# Reading a minibinder's interface with RelE

Our target is the addiction module toxin RelE.

Target sequence: MYEIKAEDTFIQDVNRWSKKIPNLWDEIQAITSYMQETGEIPEEYDPHLLTNEELNYVGYFEFHLFEGKLDLLVIHTKNKNKKVFRLVRLGSHNELFHSDLR

Starting minibinder: NLTPSERLIKSHGRLAARFEEAIREAKERGDTEKAKRLESFLGSQTDLYEHMLAAVEELEAEEQ

Computed backbone of the complex, before any changes:
């Protein structure tokens, strides 16, 4: 079984977006339960490793919430040795990758 | 219009009810290993939920 850790940044992002999306917590709970049980993310969530060194979060993973029907992503890490997923951010592509490019 | 913490509470309540039903069914079948695994998963999800709820309630209190 994997553990799920939520960083304060992730919780702040979810709190902000949950005011606009009533079922956001249900979606997060569904995916985190699957991740705990399996150590994987379903393919319908389109999981990817982030490899573009010109954008934020290179080396992190992402997946899409709501089966990609909404521009809403989760940024996370995965530690196979400790069996931990760490949730880092939640937001749109622009919010996460383009609002503070360096 | 529910607050973010109220939505989180309801969301967790639905998950817990599903797990509790699955645990009860496993115990009725004598499948003690499945029941223990399901209890462990529910416990872990509950720990995550409690962490997130405390943080959300702090954010809501600051807004008041």

Nothing here is measured in a lab: the structures and the effect of every change come from computer prediction.

## Near the target's N-terminus

We begin with two binder mutations, leucine 15 to valine on helix 1 and phenylalanine 41 to tyrosine on helix 2. Leu15 rests against the target's Gln29, and Phe41 lies on its Met1 and Glu37. The variant ranks worse than the starting design, which remains our baseline. It has no reliable placement on RelE, so we cannot tell whether the shorter side chain or the added hydroxyl is responsible.

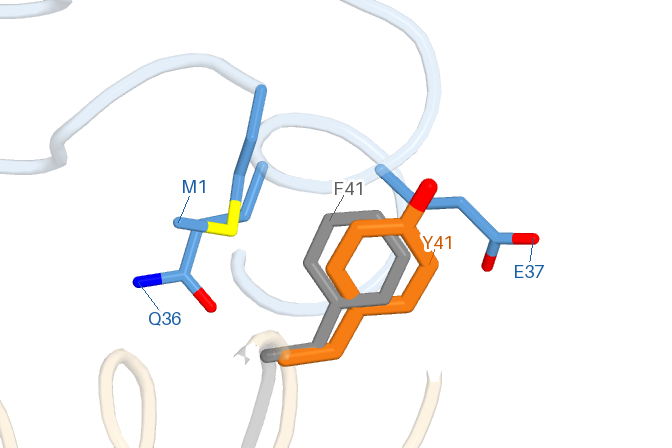
Phenylalanine 41 to tyrosine, with the old side chain in gray, the new one in orange, and target Met1, Gln36 and Glu37 in blue. The close-ups each come from a single predicted structure, whose polar contacts are dashed; the text goes by what most predictions agree on, which may be fewer bonds.

Now take leucine 48 to valine. This leucine sits midway along binder helix 2, touching the target's Ile4 and Thr32. Predicted binding is much weaker, and we keep the leucine. There is no dependable complex to inspect, but valine is a carbon shorter and less comfortable in a helix, so it may fail to fill the space beside Ile4.

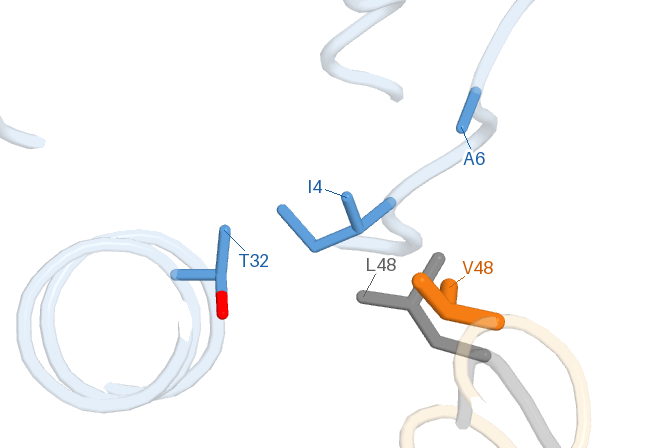
Leucine 48 to valine, beside target Ile4, Ala6 and Thr32.

Two turns back along that helix, we have serine 40 to isoleucine. The serine only grazes the target's Met1. This mutation is computed to be unfavorable, and it is dropped. A hydrophobic group beside a methionine sounds reasonable, but the binder's position becomes uncertain, and the contacts offer no explanation.

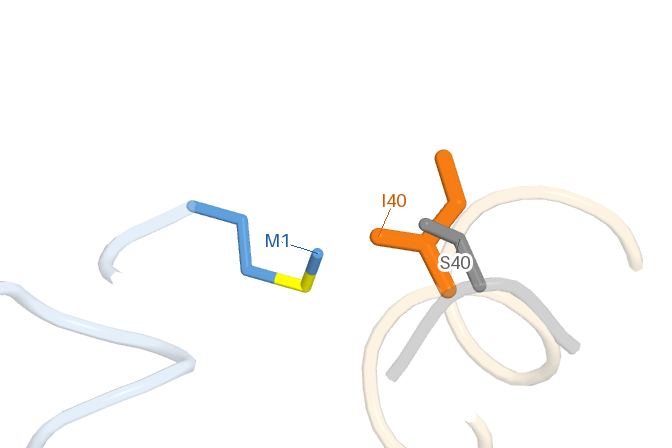
Serine 40 to isoleucine near target Met1, with the variant laid onto the baseline's pose.

## From Asn15 to Gln36 on the target

Next come proline 4 to leucine and glutamine 45 to threonine. At the start of binder helix 1, Pro4 touches the target's Asn15 and Lys19, and its backbone hydrogen-bonds to Trp25. On helix 2, Gln45 hydrogen-bonds to the target's Thr32 and leans on Gln36.

The pair ranks far worse, with no trustworthy docking, so the baseline stands. Proline may help start the helix, and threonine may be too short to reach glutamine's partners, but we cannot separate the two effects.

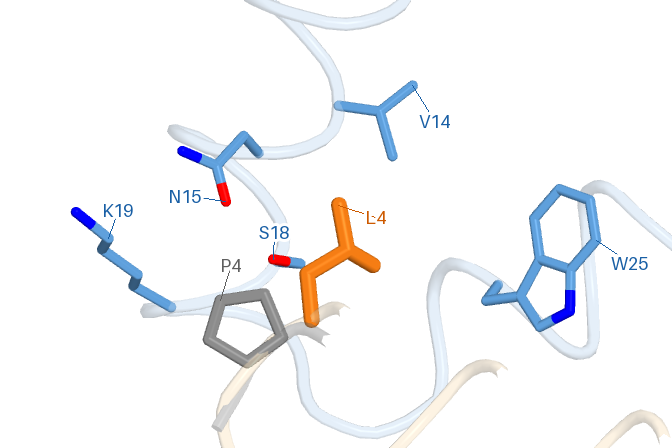
Proline 4 to leucine, among target Val14, Asn15, Ser18, Lys19 and Trp25.

What about arginine 7 to glutamine? From binder helix 1, the arginine lies against the target's Pro22 and hydrogen-bonds to that residue's backbone. Predicted binding is improved, and this variant becomes the baseline.

Gln7 still touches Pro22, but its hydrogen bond goes to the backbone of the target's Ser18. Elsewhere, the binder gains hydrogen bonds from its His12 backbone to target Gln29 and from its Gln45 to target Ser33, while its His51 loses contact with target Ile11. The shorter, neutral side chain plausibly fits better where the target's helix ends in a loop.

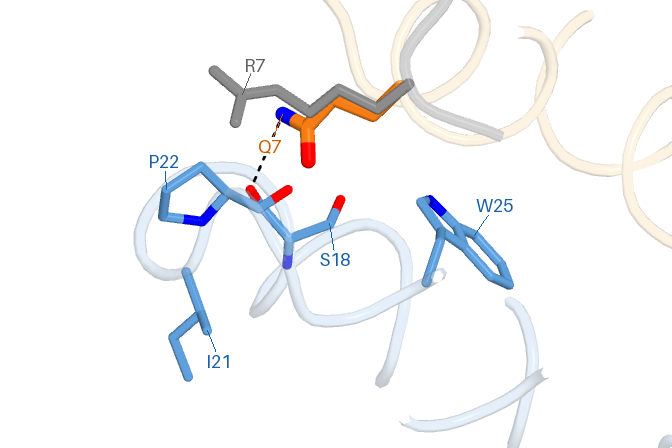
Arginine 7 to glutamine, with target Ser18, Ile21, Pro22 and Trp25.

With Gln7 in place, we change serine 11 to glutamine and leucine 59 to tyrosine. Ser11, on binder helix 1, nestles against the target's Trp25 and Asp26 and hydrogen-bonds to Asp26 and Gln29. Leu59, late in helix 2, meets the target's Gln12 and Asn15.

This variant is predicted to bind far worse, and we leave it behind. No clear bound arrangement emerges. Glutamine could be too large for serine's close quarters, though the tyrosine may also contribute.

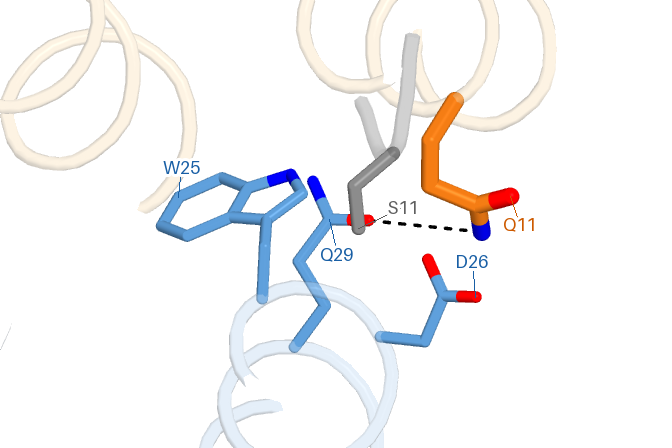
Serine 11 to glutamine, facing target Trp25, Asp26 and Gln29.

Now we combine leucine 15 to valine with leucine 48 to tyrosine. Recall that the first leucine touches the target's Gln29, and the second its Ile4 and Thr32. Predicted binding is sharply reduced, the complex is poorly defined, and neither mutation stays. Tyrosine may crowd a space that suits leucine, but Val15 has already appeared in an unfavorable pair, so the blame is uncertain.

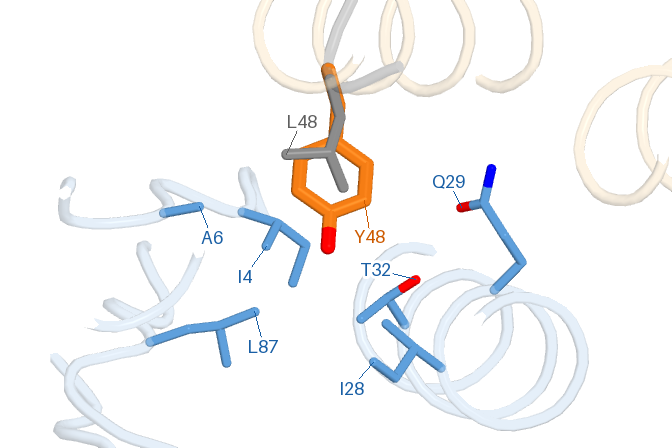
Leucine 48 to tyrosine, surrounded by target Ile4, Ala6, Ile28, Gln29, Thr32 and Leu87.

## The Glu37 edge and the patch around Trp25

Early in binder helix 2, we try lysine 34 to arginine. The lysine has no consistent partner on the target. Predicted binding is essentially unchanged, so the baseline keeps Lys34. Arginine finds no lasting contact either, which probably explains why exchanging these positive charges matters so little.

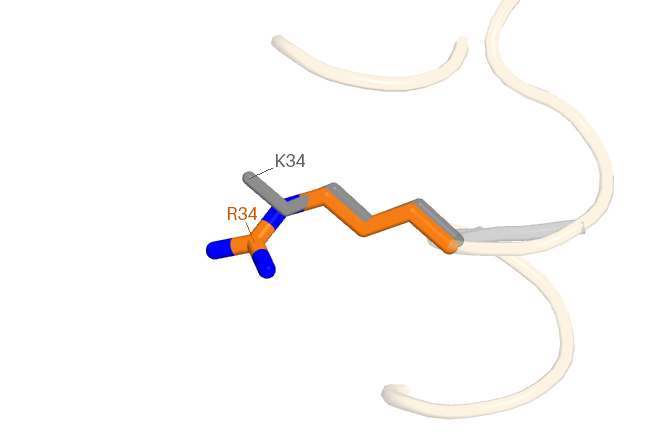
Lysine 34 to arginine, with no target residue close enough to draw.

Consider histidine 12 to phenylalanine together with serine 44 to glycine. The backbone of His12, on binder helix 1, hydrogen-bonds to the target's Gln29. Ser44, on helix 2, touches the target's Met1 and hydrogen-bonds to Gln36. The variant ranks about level with the baseline and is not adopted.

Phe12 merely brushes Gln29, as Gly44 does Gln36. The binder's Phe41 gains contacts with target Ser33 and Gln36, while its Gln45 loses hydrogen bonds to target Thr32 and Ser33. The gains and losses may simply cancel.

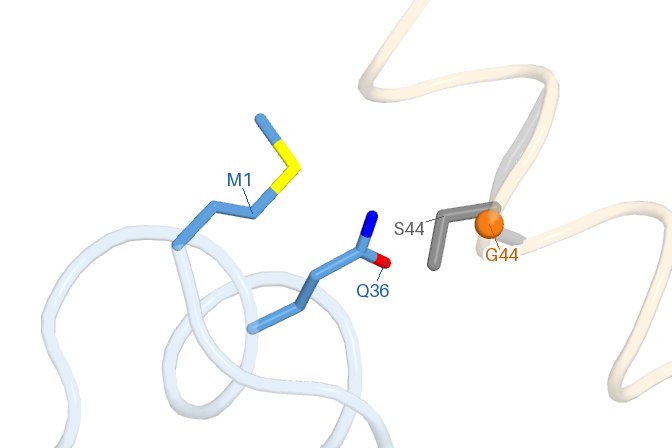
Serine 44 to glycine, near target Met1 and Gln36.

Back on binder helix 1, we change glutamine 7 to phenylalanine. The glutamine touches the target's Pro22 and bonds to the backbone of Ser18. The mutation is computed to be strongly unfavorable, and Gln7 stays. We get no convincing complex, but a phenyl ring cannot supply that hydrogen bond, and it may be too rigid for a spot where glutamine and arginine both reach the target's backbone.

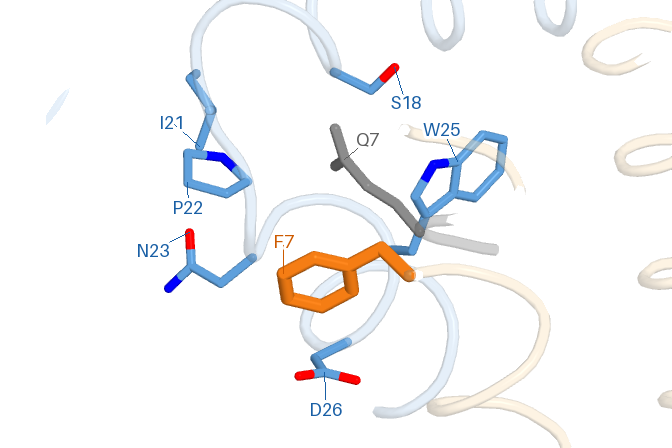
Glutamine 7 to phenylalanine, with target Ser18, Ile21, Pro22, Asn23, Trp25 and Asp26.

On binder helix 2, take phenylalanine 41 to arginine. The ring lies across the target's Met1 and Glu37. This variant ranks worse and is set aside.

Arg41 does form a salt bridge with Glu37, but it gives up Met1. The binder's Ser44 also loses its contacts with target Met1 and Gln36, and its Gln45 now touches target Ser33 without a hydrogen bond. A charge pair at the edge apparently does not repay those losses.

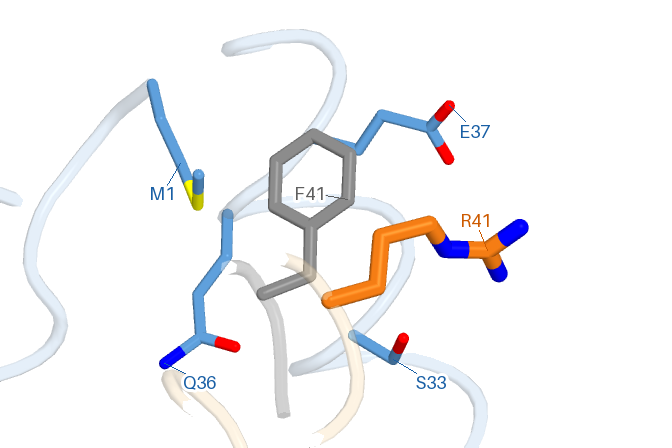
Phenylalanine 41 to arginine, beside target Met1, Ser33, Gln36 and Glu37.

Our next mutation is leucine 8 to lysine, on binder helix 1, where the leucine sits against the target's Trp25. Predicted binding is much weaker, so Leu8 is retained. The variant cannot be placed with confidence. The likely problem is that burying a charged amine beside the tryptophan costs far more than burying a hydrocarbon.

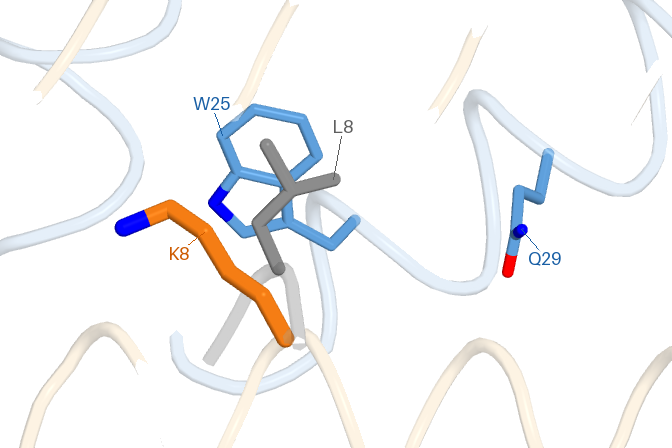
Leucine 8 to lysine, next to target Trp25 and Gln29.

Now we make two mutations a turn apart on binder helix 2, arginine 37 to threonine and phenylalanine 41 to valine. Arg37 makes no regular contact with the target, while Phe41 covers the target's Met1 and Glu37. The variant is predicted to bind far better, and both mutations enter the baseline.

Thr37 rests on the target's Glu37, and Val41 touches its Met1, Ser33 and Glu37. The binder's Lys34 now forms a salt bridge with that glutamate, and its Phe19 and Ser40 reach target Ser33 and Met1, respectively. In exchange, binder Ser44 and Leu48 lose their respective contacts with target Met1 and Thr32, and binder Gln45 loses its hydrogen bond to Ser33. Smaller side chains may let this end of the helix settle closer, although neither mutation can take the credit alone.

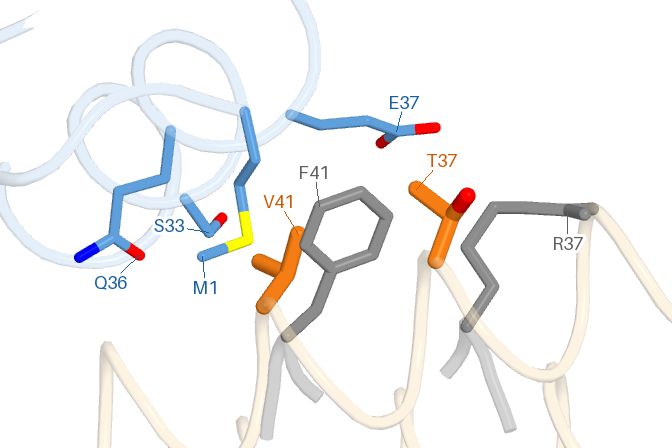
Phenylalanine 41 to valine and arginine 37 to threonine, with target Met1, Ser33, Gln36 and Glu37.

## Along the target helix bearing Gln29 and Ser33

From here, we change glutamine 45 to tryptophan and methionine 52 to aspartate, both on binder helix 2. Gln45 hydrogen-bonds to the target's Thr32 and Gln36 and touches Ser33. Met52 lies among the target's Ala6, Ile11 and Trp25.

Predicted binding is greatly reduced, with no credible docking, and we discard both. Either could be responsible: tryptophan replaces a well-connected amide with a bulky ring, and aspartate brings a charge into a hydrophobic patch.

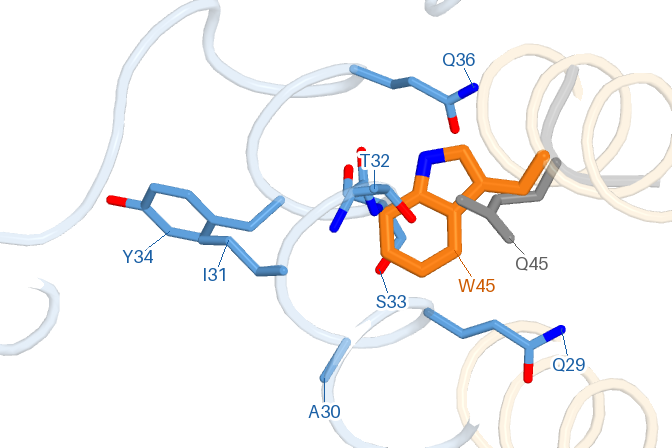
Glutamine 45 to tryptophan, laid onto the baseline's pose, with target residues including Gln29, Thr32, Ser33 and Gln36.

Here are three mutations at once: serine 11 to alanine, leucine 15 to phenylalanine and serine 44 to glycine. On binder helix 1, Ser11 sits against the target's Trp25 and Asp26, hydrogen-bonding to both and to Gln29, which the binder's Leu15 also touches. On helix 2, Ser44 now only skims the target's Met1 and Gln36. The combination ranks better, and we carry all three forward.

Ala11 stays against Trp25 and Asp26 without serine's hydrogen bonds, Phe15 spans target Gln29 and Ser33, and Gly44 hardly meets Gln36. The binder's His12 gains a hydrogen bond to Gln29, and its Pro4 and Gln7 gain contacts with target Ser18 and Pro22, respectively. Meanwhile, its Phe19 leaves Ser33, and its Lys34 and Val41 let go of target Glu37. Broader packing and alanine's preference for helices may outweigh those losses, but no variant isolates either effect.

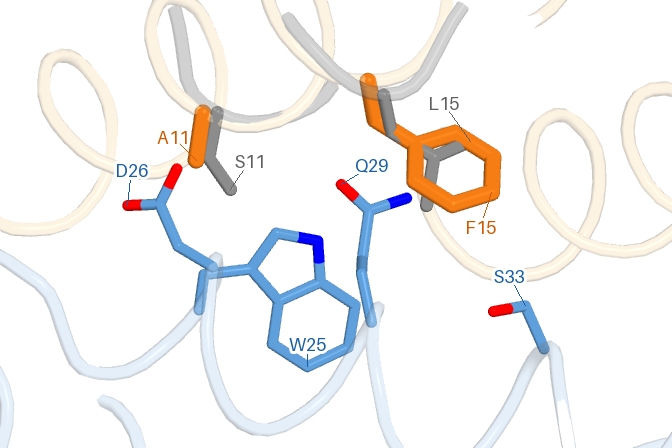
Serine 11 to alanine and leucine 15 to phenylalanine, facing target Trp25, Asp26, Gln29 and Ser33.

A turn further along binder helix 1 is phenylalanine 19 to tyrosine. In this baseline, the ring has no persistent target contact. The mutation is computed to be roughly neutral, and we keep Phe19. Tyr19 only just reaches the target's Ser33, presumably too lightly to matter.

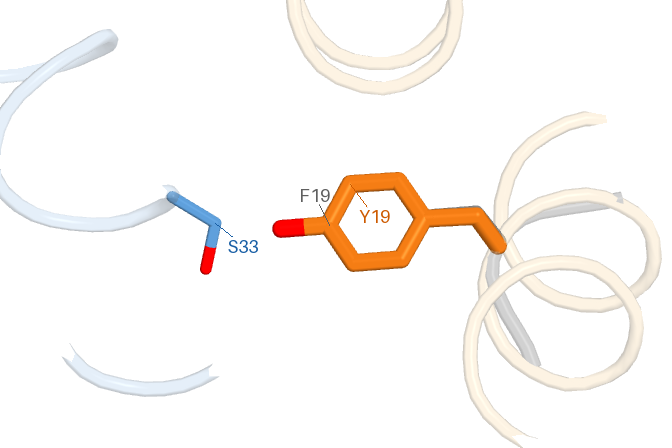
Phenylalanine 19 to tyrosine, near target Ser33.

## The whole interface

The best design overall carries Gln7, Ala11, Phe15, Thr37, Val41 and Gly44. It ranks far better than the start, and its interface is predicted with confidence.

Final sequence: NLTPSEQLIKAHGRFAARFEEAIREAKERGDTEKAKTLESVLGGQTDLYEHMLAAVEELEAEEQ

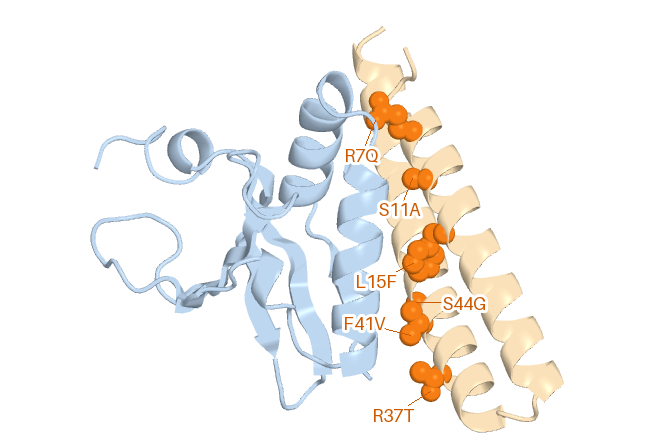
The whole final complex, with the target in pale blue, the binder in pale orange, and side chains that differ from the start as orange spheres.

So what does RelE want from a binder? The predictions favor a hydrophobic center. Binder Leu8, Leu48 and Met52 gather around the target's Trp25, with Leu48 also reaching its Ile4 and Met52 its Phe10, Ile11 and Val14. Beside them, the favored binder has a small residue at 11 and a large hydrophobic one at 15. Compact side chains at 37 and 41, favored as a pair, meet the target's Met1, Ser33 and Glu37.

Around that center, the favored design places polar groups within reach of partners. Its Gln7 bonds to the backbone of target Ser18, and its Gln45 to target Gln29, Thr32 and Gln36. Its Arg14 and Glu63 form salt bridges with target Asp26 and Lys19, though no variant tests them.

As for what to avoid in the binder, single mutations argue against phenylalanine at 7, lysine at 8, isoleucine at 40, arginine at 41 and valine at 48. Paired mutations warn, less certainly, against bulk at 11, a charge at 52 and replacing Gln45. Overall, the predictions favor a snug nonpolar fit around the target's Trp25, bordered by side chains sized to the space available.